Designing a nanobody against a GpW family protein

The target is a GpW family protein from Bacillota: MSRLTDLQARLSQYTTCEKAILDGAQDYSIGSRRLTRANLKDISDMIRYLEREIAIETSRQSGGGRNRSYGIIPRDF

The starting nanobody, numbered sequentially rather than by an antibody scheme, is: QVQLQESGGGLVQAGESLRLSCAASGGTFSLRAMGWFRQAPGKEREFVASIVLRYDKTYAMDFVKGRFTISRDNSKNTLYLQMNSLKPEDTAVYYCAAALRFRGGRGDPDYDYWGQGTQVTVSS

Computed backbone of the complex, before any changes:
Amino acid sequence: MSRLTDLQARLSQYTTCEKAILDGAQDYSIGSRRLTRANLKDISDMIRYLEREIAIETSRQSGGGRNRSYGIIPRDF
Amino acid sequence: QVQLQESGGGLVQAGESLRLSCAASGGTFSLRAMGWFRQAPGKEREFVASIVLRYDKTYAMDFVKGRFTISRDNSKNTLYLQMNSLKPEDTAVYYCAAALRFRGGRGDPDYDYWGQGTQVTVSS
Repeated sequence: MSRLTDLQARLSQYTTCEKAILDGAQDYSIGSRRLTRANLKDISDMIRYLEREIAIETSRQSGGGRNRSYGIIPRDF
Repeated sequence: QVQLQESGGGLVQAGESLRLSCAASGGTFSLRAMGWFRQAPGKEREFVASIVLRYDKTYAMDFVKGRFTISRDNSKNTLYLQMNSLKPEDTAVYYCAAALRFRGGRGDPDYDYWGQGTQVTVSS
């Protein structure tokens, strides 16, 4: 199982969570964490982080040497 | 960097319609949301409507509900605001904005990019 595949699976979890909450769900669980509308900022930050990590990993697998982004890294819930 | 350019403003009479456009260019693939704000002279900028780009989910303020519709081009480079039944109170500079992340609902202060604005003037 590649790092890229793991990142993509996590992105799918968080985007499904975001959509469910935006569509009216009271909460949504990822792992042991129950997420609600109050977490929408943190969910959005995680999605942005995961998209950046996927881009980095995609470039890394293409043989590029690059600096990794060290912006704000959201806590995984 | 994302650049936003509004167009479609002008002078109209009360009850008429206008459609504003916002052309987006640059690194637009990272955008999570786009929206419209307005600012009348001497007033604070206020949220009008927004769209969450991944899901095409829209939000609008009550004062424009039923009159204004936010939408976007399927090619994803242009945001629209259809403004019907315009009132003199709608007179303002209308701004397009775009965000790299979305916190839900209306009026998110984390909009990262802003256009220059287009004047809408509604005469009685």

All the structures and outcomes here are predictions from a model, and none has been checked by experiment.

We begin in the nanobody's CDR2 loop by changing lysine 57 to phenylalanine, and this variant is predicted to bind worse. An aromatic ring replaces a flexible, positive side chain, but neither version can be placed reliably on the target, so we have no contacts to explain the difference. We keep the starting design.

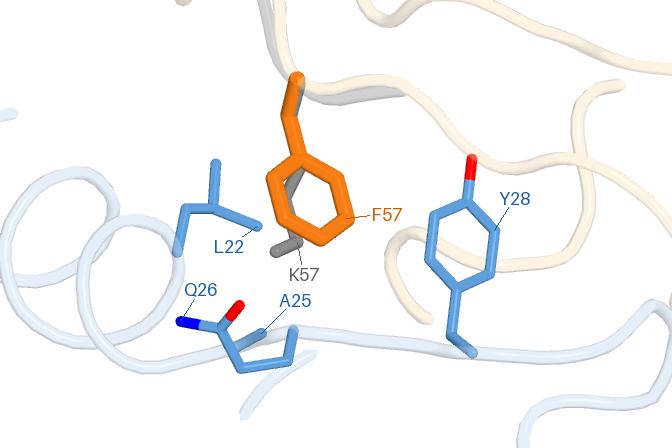
Lysine 57 to phenylalanine, with the old binder laid onto the new pose, shows the old side chain in gray, the new in orange, and target Leu22, Ala25, Gln26 and Tyr28 in blue. These views use one predicted model apiece and draw its polar contacts as dashes; the discussion ignores those that don't recur across predictions.

In the same loop, changing tyrosine 55 to isoleucine is expected to reduce affinity. The ring and its hydroxyl give way to a branched hydrocarbon. Again the binding geometry is uncertain both before and after, so the cause stays open.

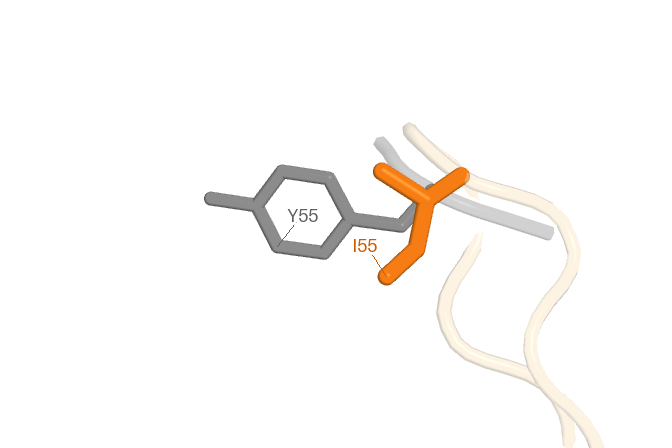
Tyrosine 55 to isoleucine, with the old binder laid onto the new pose and no target residue close enough to draw.

Now take two mutations together, lysine 57 to leucine in CDR2 and arginine 101 to tyrosine in CDR3. The modelled interface improves greatly. The nanobody settles against the target's helices, with its Leu57 resting on target Leu22 and Asp23, and its Tyr101 on target Lys41. Leucine against leucine is a natural hydrophobic match, and removing an arginine near a lysine may relieve repulsion, although we cannot divide the credit. Both mutations go forward in the best design so far.

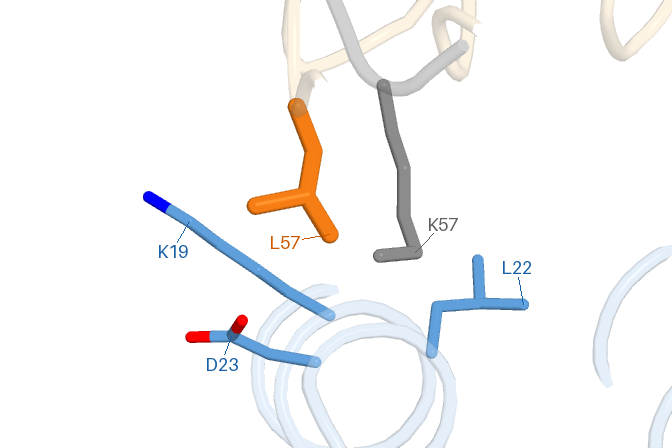
Lysine 57 to leucine, beside target Lys19, Leu22 and Asp23.

Over in CDR1, changing threonine 28 to tyrosine leaves predicted binding about the same. Neither the small side chain nor the large one makes lasting contact with the target, which fits the neutral result. Threonine stays.

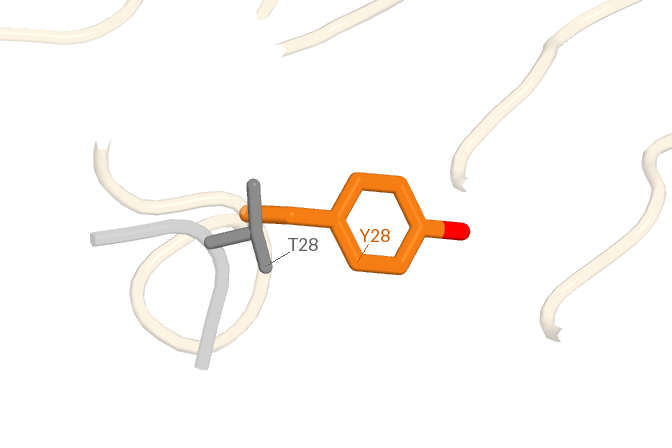
Threonine 28 to tyrosine, with no target residue near enough to show.

When we change leucine 57 to arginine, the modelled interface deteriorates sharply. The leucine lay against target Leu22 and Asp23, whereas the arginine variant has no dependable placement. You might expect arginine to pair with that aspartate, but lysine here also went with an unsettled complex. The patch seems to prefer a medium-sized hydrophobic side chain.

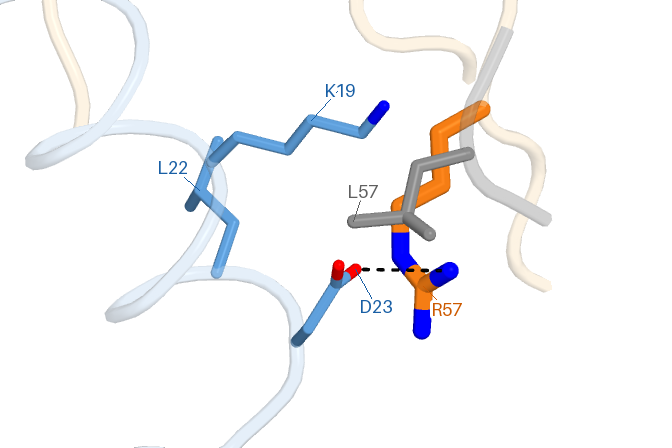
Leucine 57 to arginine, next to target Lys19, Leu22 and Asp23.

A variant changing tyrosine 55 to asparagine is predicted to bind far worse. In the best design so far, this tyrosine lies across target Thr15, Glu18, Lys19 and Leu22, hydrogen bonding to Glu18 and the backbone of Thr15. With asparagine, no clear binding mode emerges. It can form hydrogen bonds too, but it probably lacks the reach and surface to fill this site.

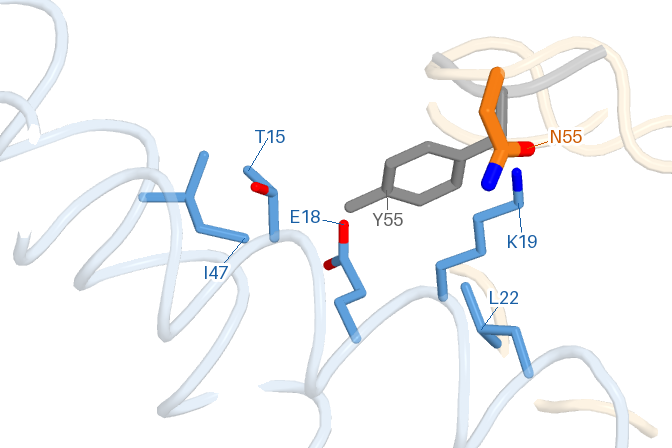
Tyrosine 55 to asparagine, overlaid on the earlier pose, with target Thr15, Glu18, Lys19, Leu22 and Ile47.

Pairing tyrosine 55 to asparagine with phenylalanine 102 to tyrosine is expected to reduce affinity greatly. The binder's Phe102, in CDR3, sat against target Glu18, Leu22 and Leu40, a partly greasy setting where an added hydroxyl might be awkward. The complex becomes uncertain, but the asparagine does that alone, so we learn little about position 102.

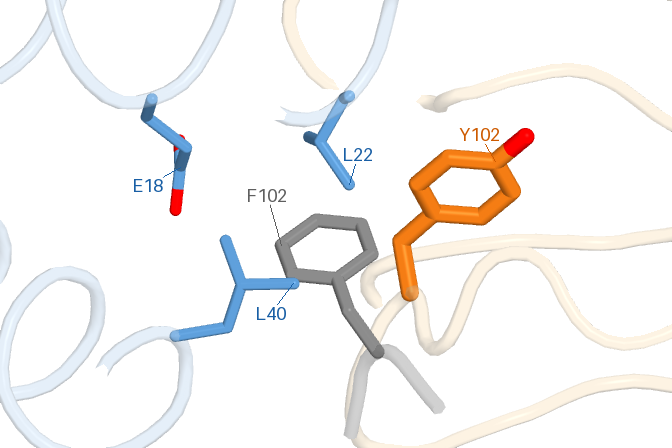
Phenylalanine 102 to tyrosine, overlaid on the earlier pose, with target Glu18, Leu22 and Leu40.

Next come arginine 54 to valine and tyrosine 55 to arginine, neighbours in CDR2, and the modelled interface deteriorates severely. The binder's Arg54 formed salt bridges with target Glu18 and Glu51, which valine cannot make. Having an arginine one place along, at the tyrosine's expense, apparently does not compensate, and the nanobody loses its defined position.

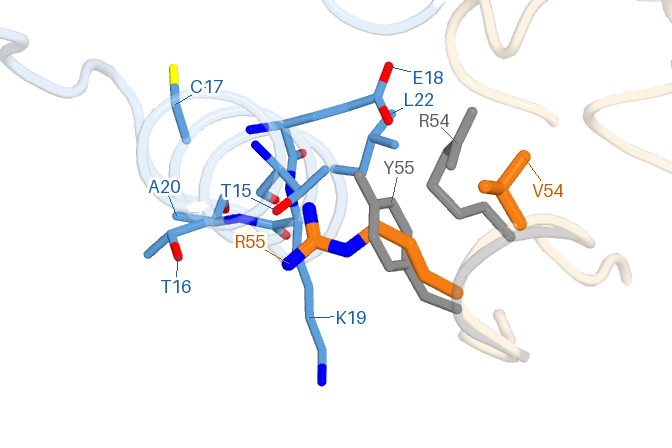
Arginine 54 to valine and tyrosine 55 to arginine, overlaid on the earlier pose, with target residues including Thr15, Glu18, Lys19 and Leu22.

With tyrosine 55 to proline and tyrosine 101 to phenylalanine, the nanobody is predicted to bind much worse. It no longer docks convincingly. Proline cannot reproduce the hydrogen bonds to target Thr15 and Glu18, and it may distort the loop. Phenylalanine keeps the ring that met target Lys41, so it looks the milder change, though the two are not separated here.

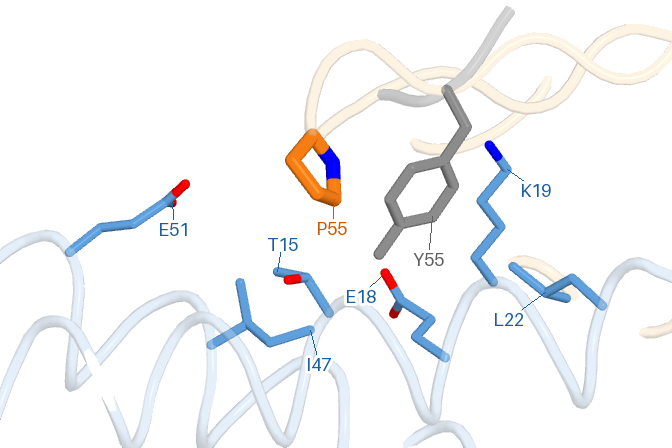
Tyrosine 55 to proline, overlaid on the earlier pose, with target residues including Thr15, Glu18, Lys19 and Leu22.

Changing aspartate 56 to glycine in CDR2 and arginine 103 to tyrosine in CDR3 is expected to enhance affinity. Position 56 has no stable contact before or after. Arg103 made a backbone hydrogen bond to target Arg37, while Tyr103 has no consistent partner. The gains appear elsewhere: binder Ser30 and Leu100 make backbone hydrogen bonds to target Arg48, and binder Arg32 leans against it, although Arg54 loses its salt bridge to target Glu18. Perhaps glycine's flexibility, or less positive charge near a basic surface, lets the loops resettle. This becomes the best design so far.

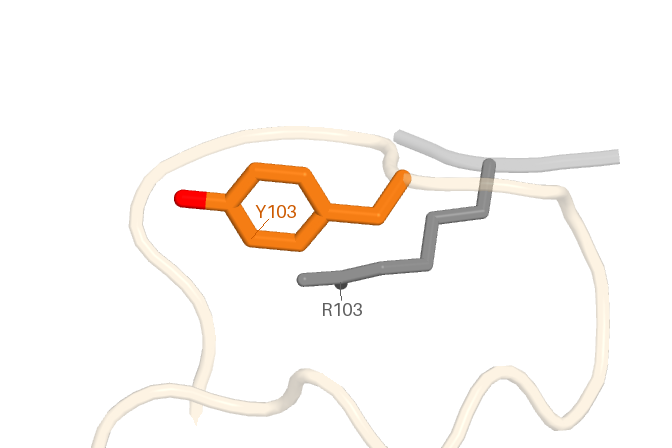
Arginine 103 to tyrosine, with no target residue within drawing distance.

From there, we change leucine 100 to tryptophan in CDR3, and the modelled interface deteriorates. The backbone hydrogen bond to target Arg48 survives, and the new ring even adds contact with that arginine. So the contacts do not explain this loss, and they remind us that touching more of the target need not help.

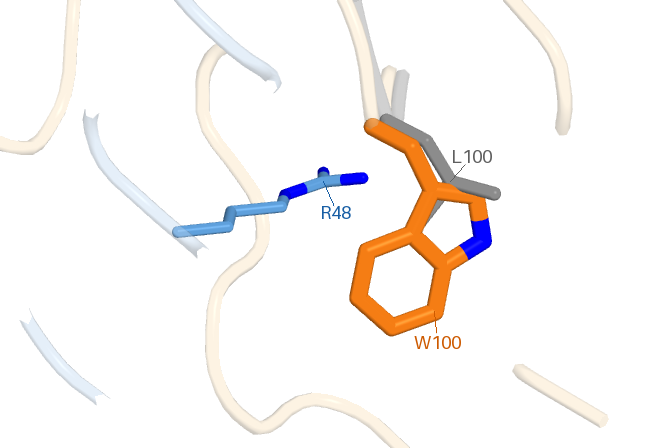
Leucine 100 to tryptophan, beside target Arg48.

The variant combining arginine 32 to histidine in CDR1 with arginine 54 to proline is predicted to bind far worse. Binder Arg32 touched target Arg48 despite their like charges, and binder Arg54 paired with target Glu51. Now the arrangement is unresolved. Any relief of repulsion may be outweighed by losing the salt bridge or by constraining CDR2 with proline.

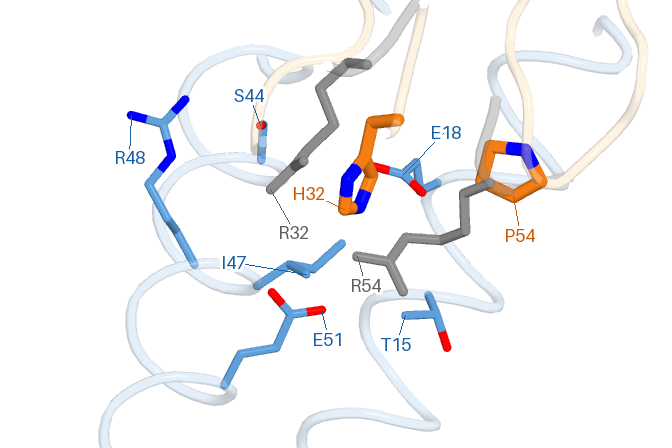
Arginine 32 to histidine and arginine 54 to proline, with target residues including Glu18, Ser44, Arg48 and Glu51.

Changing tyrosine 55 to phenylalanine is expected to reduce affinity sharply. Only the hydroxyl is removed, and the ring that lay on target Glu18, Lys19 and Leu22 remains, yet the nanobody can no longer be placed with confidence. This is our clearest suggestion that the hydrogen bonds to target Glu18 and the Thr15 backbone help anchor the complex.

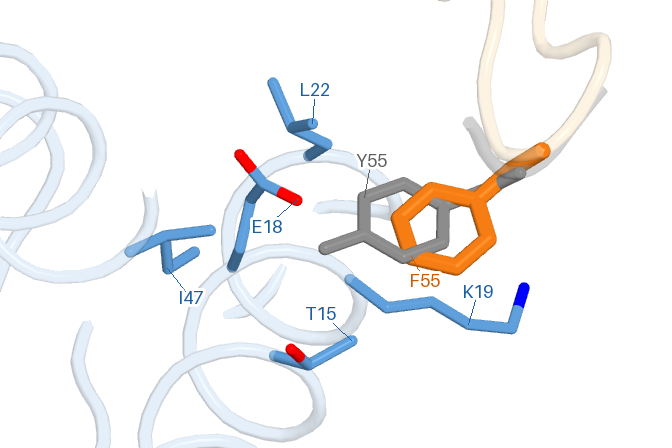
Tyrosine 55 to phenylalanine, among target Thr15, Glu18, Lys19, Leu22 and Ile47.

With arginine 54 to valine and tyrosine 101 to valine, the modelled interface deteriorates greatly. In the best design so far, Tyr101 spans target Lys41, Ser44, Asp45 and Arg48, hydrogen bonding to the latter two. Val101 only grazes Arg48, and Val54 gives up the salt bridge to target Glu51. Binder Tyr103 picks up target Lys41, but Ser30 loses its bond to target Arg48 and Phe102 leaves target Leu22. Two short, nonpolar side chains seem unable to replace these long, polar ones.

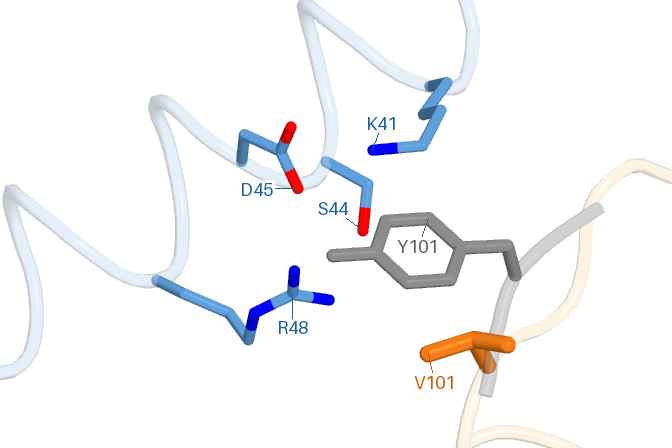
Tyrosine 101 to valine, facing target Lys41, Ser44, Asp45 and Arg48.

Within CDR3, tyrosine 101 to leucine plus phenylalanine 102 to isoleucine gives a variant predicted to bind worse. Leu101 holds none of the tyrosine's contacts, and Ile102 keeps target Leu22 but loses Glu18 and Leu40. Binder Ser30 and Arg32 also let go of target Arg48. Both replacements are hydrophobic, so the missing ingredient may be the breadth of the rings or the tyrosine's hydroxyl.

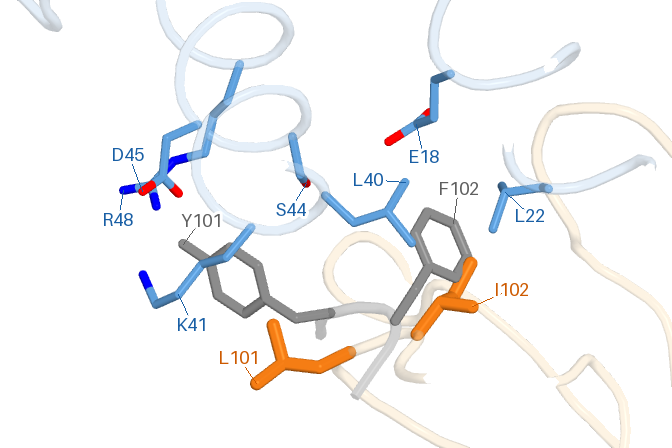
Tyrosine 101 to leucine and phenylalanine 102 to isoleucine, with target residues including Glu18, Leu22, Leu40, Asp45 and Arg48.

Arginine 32 to glutamine, together with tyrosine 101 to aspartate, is expected to reduce affinity. On charge alone you might like this pair, since target Lys41 and Arg48 are positive. Position 32 trades its contact with Arg48 for a hydrogen bond to target Ser44, but Asp101 finds no lasting partner. The nanobody shifts, separating its Val52 from target Leu22 and its Phe102 from target Glu18. Matching charges apparently does not make up for lost packing.

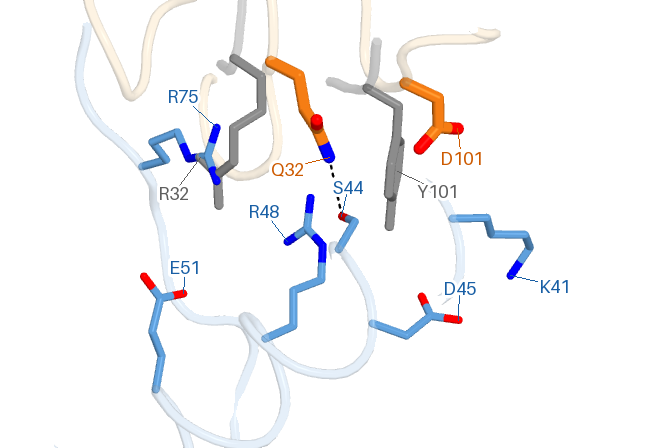
Arginine 32 to glutamine and tyrosine 101 to aspartate, with target residues including Lys41, Ser44, Asp45 and Arg48.

Back in CDR2, we change arginine 54 to glutamate and tyrosine 55 to phenylalanine, and the nanobody is predicted to bind much worse. No reliable complex forms in the model. An acid replacing the partner of target Glu51 could be repelled, but removing the tyrosine's hydroxyl is already very costly alone, so we cannot weigh the charge reversal.

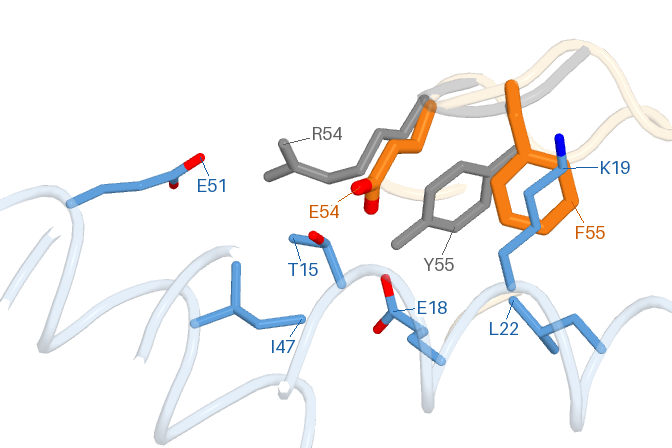
Arginine 54 to glutamate and tyrosine 55 to phenylalanine, overlaid on the earlier pose, with target residues including Thr15, Glu18 and Glu51.

Threonine 28 to tyrosine comes up again, now with Gly56 and Tyr103 present, and the modelled interface improves. Position 28 still has no persistent contact with either side chain. Elsewhere, binder Tyr103 gains packing against target Leu40 and Lys41, while Tyr101 loses its contacts with target Lys41 and Ser44 and its hydrogen bond to Asp45. That exchange does not clearly explain the gain. The effect seems indirect and dependent on the surrounding sequence, and the mutation is kept.

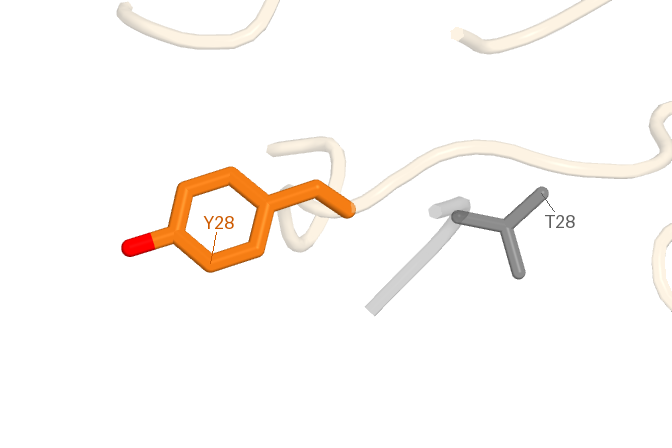
Threonine 28 to tyrosine, with the old binder laid onto the new pose and no target residue near enough to draw.

This gives us the best design overall, with Tyr28, Gly56, Leu57, Tyr101 and Tyr103 as its changes. It is predicted to bind far better than the start, with moderate confidence in the interface. Its sequence is: QVQLQESGGGLVQAGESLRLSCAASGGYFSLRAMGWFRQAPGKEREFVASIVLRYGLTYAMDFVKGRFTISRDNSKNTLYLQMNSLKPEDTAVYYCAAALYFYGGRGDPDYDYWGQGTQVTVSS

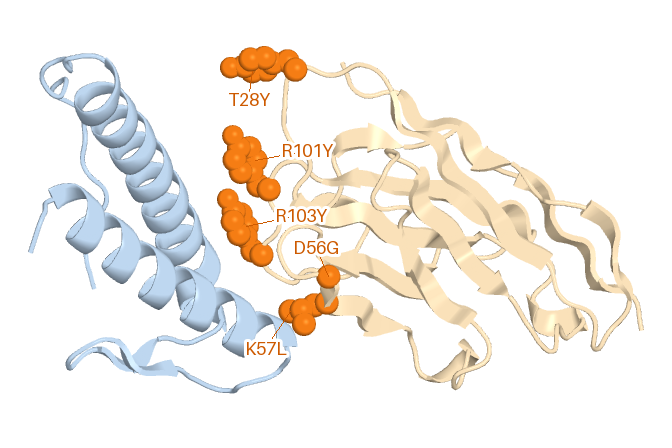
The whole final complex, with the target in pale blue, the binder in pale orange, and side chains that differ from the start as orange spheres.

So what does this target want from a binder? In CDR2, the predictions favor tyrosine at 55, with both its ring and its hydroxyl, to engage target Thr15, Glu18 and Lys19. They favor modest hydrophobic side chains, Val52 and Leu57, around target Leu22, and a positive Arg54 opposite target Glu51. In CDR3, they favor broad aromatic residues, with Tyr101 against target Arg48 and Tyr103 against target Leu40, Lys41 and Ser44, and with Phe102 retained between them. Binder Arg32 also meets target Arg48, and the backbone of Gly104 bonds to target Arg37. The case is firmest at 55 and 57, because the other interface positions named here change only in pairs or not at all.

The predictions argue against any of the tried replacements for Tyr55, against a positive charge at 57 and, more tentatively, against losing Arg54 or putting an aliphatic or acidic side chain at 101. Tryptophan at 100 is also disfavored, despite its extra contact. Gly56 and Tyr28 belong to the favored combination without steadily touching the target, so each mutation is best judged in the design that carries it.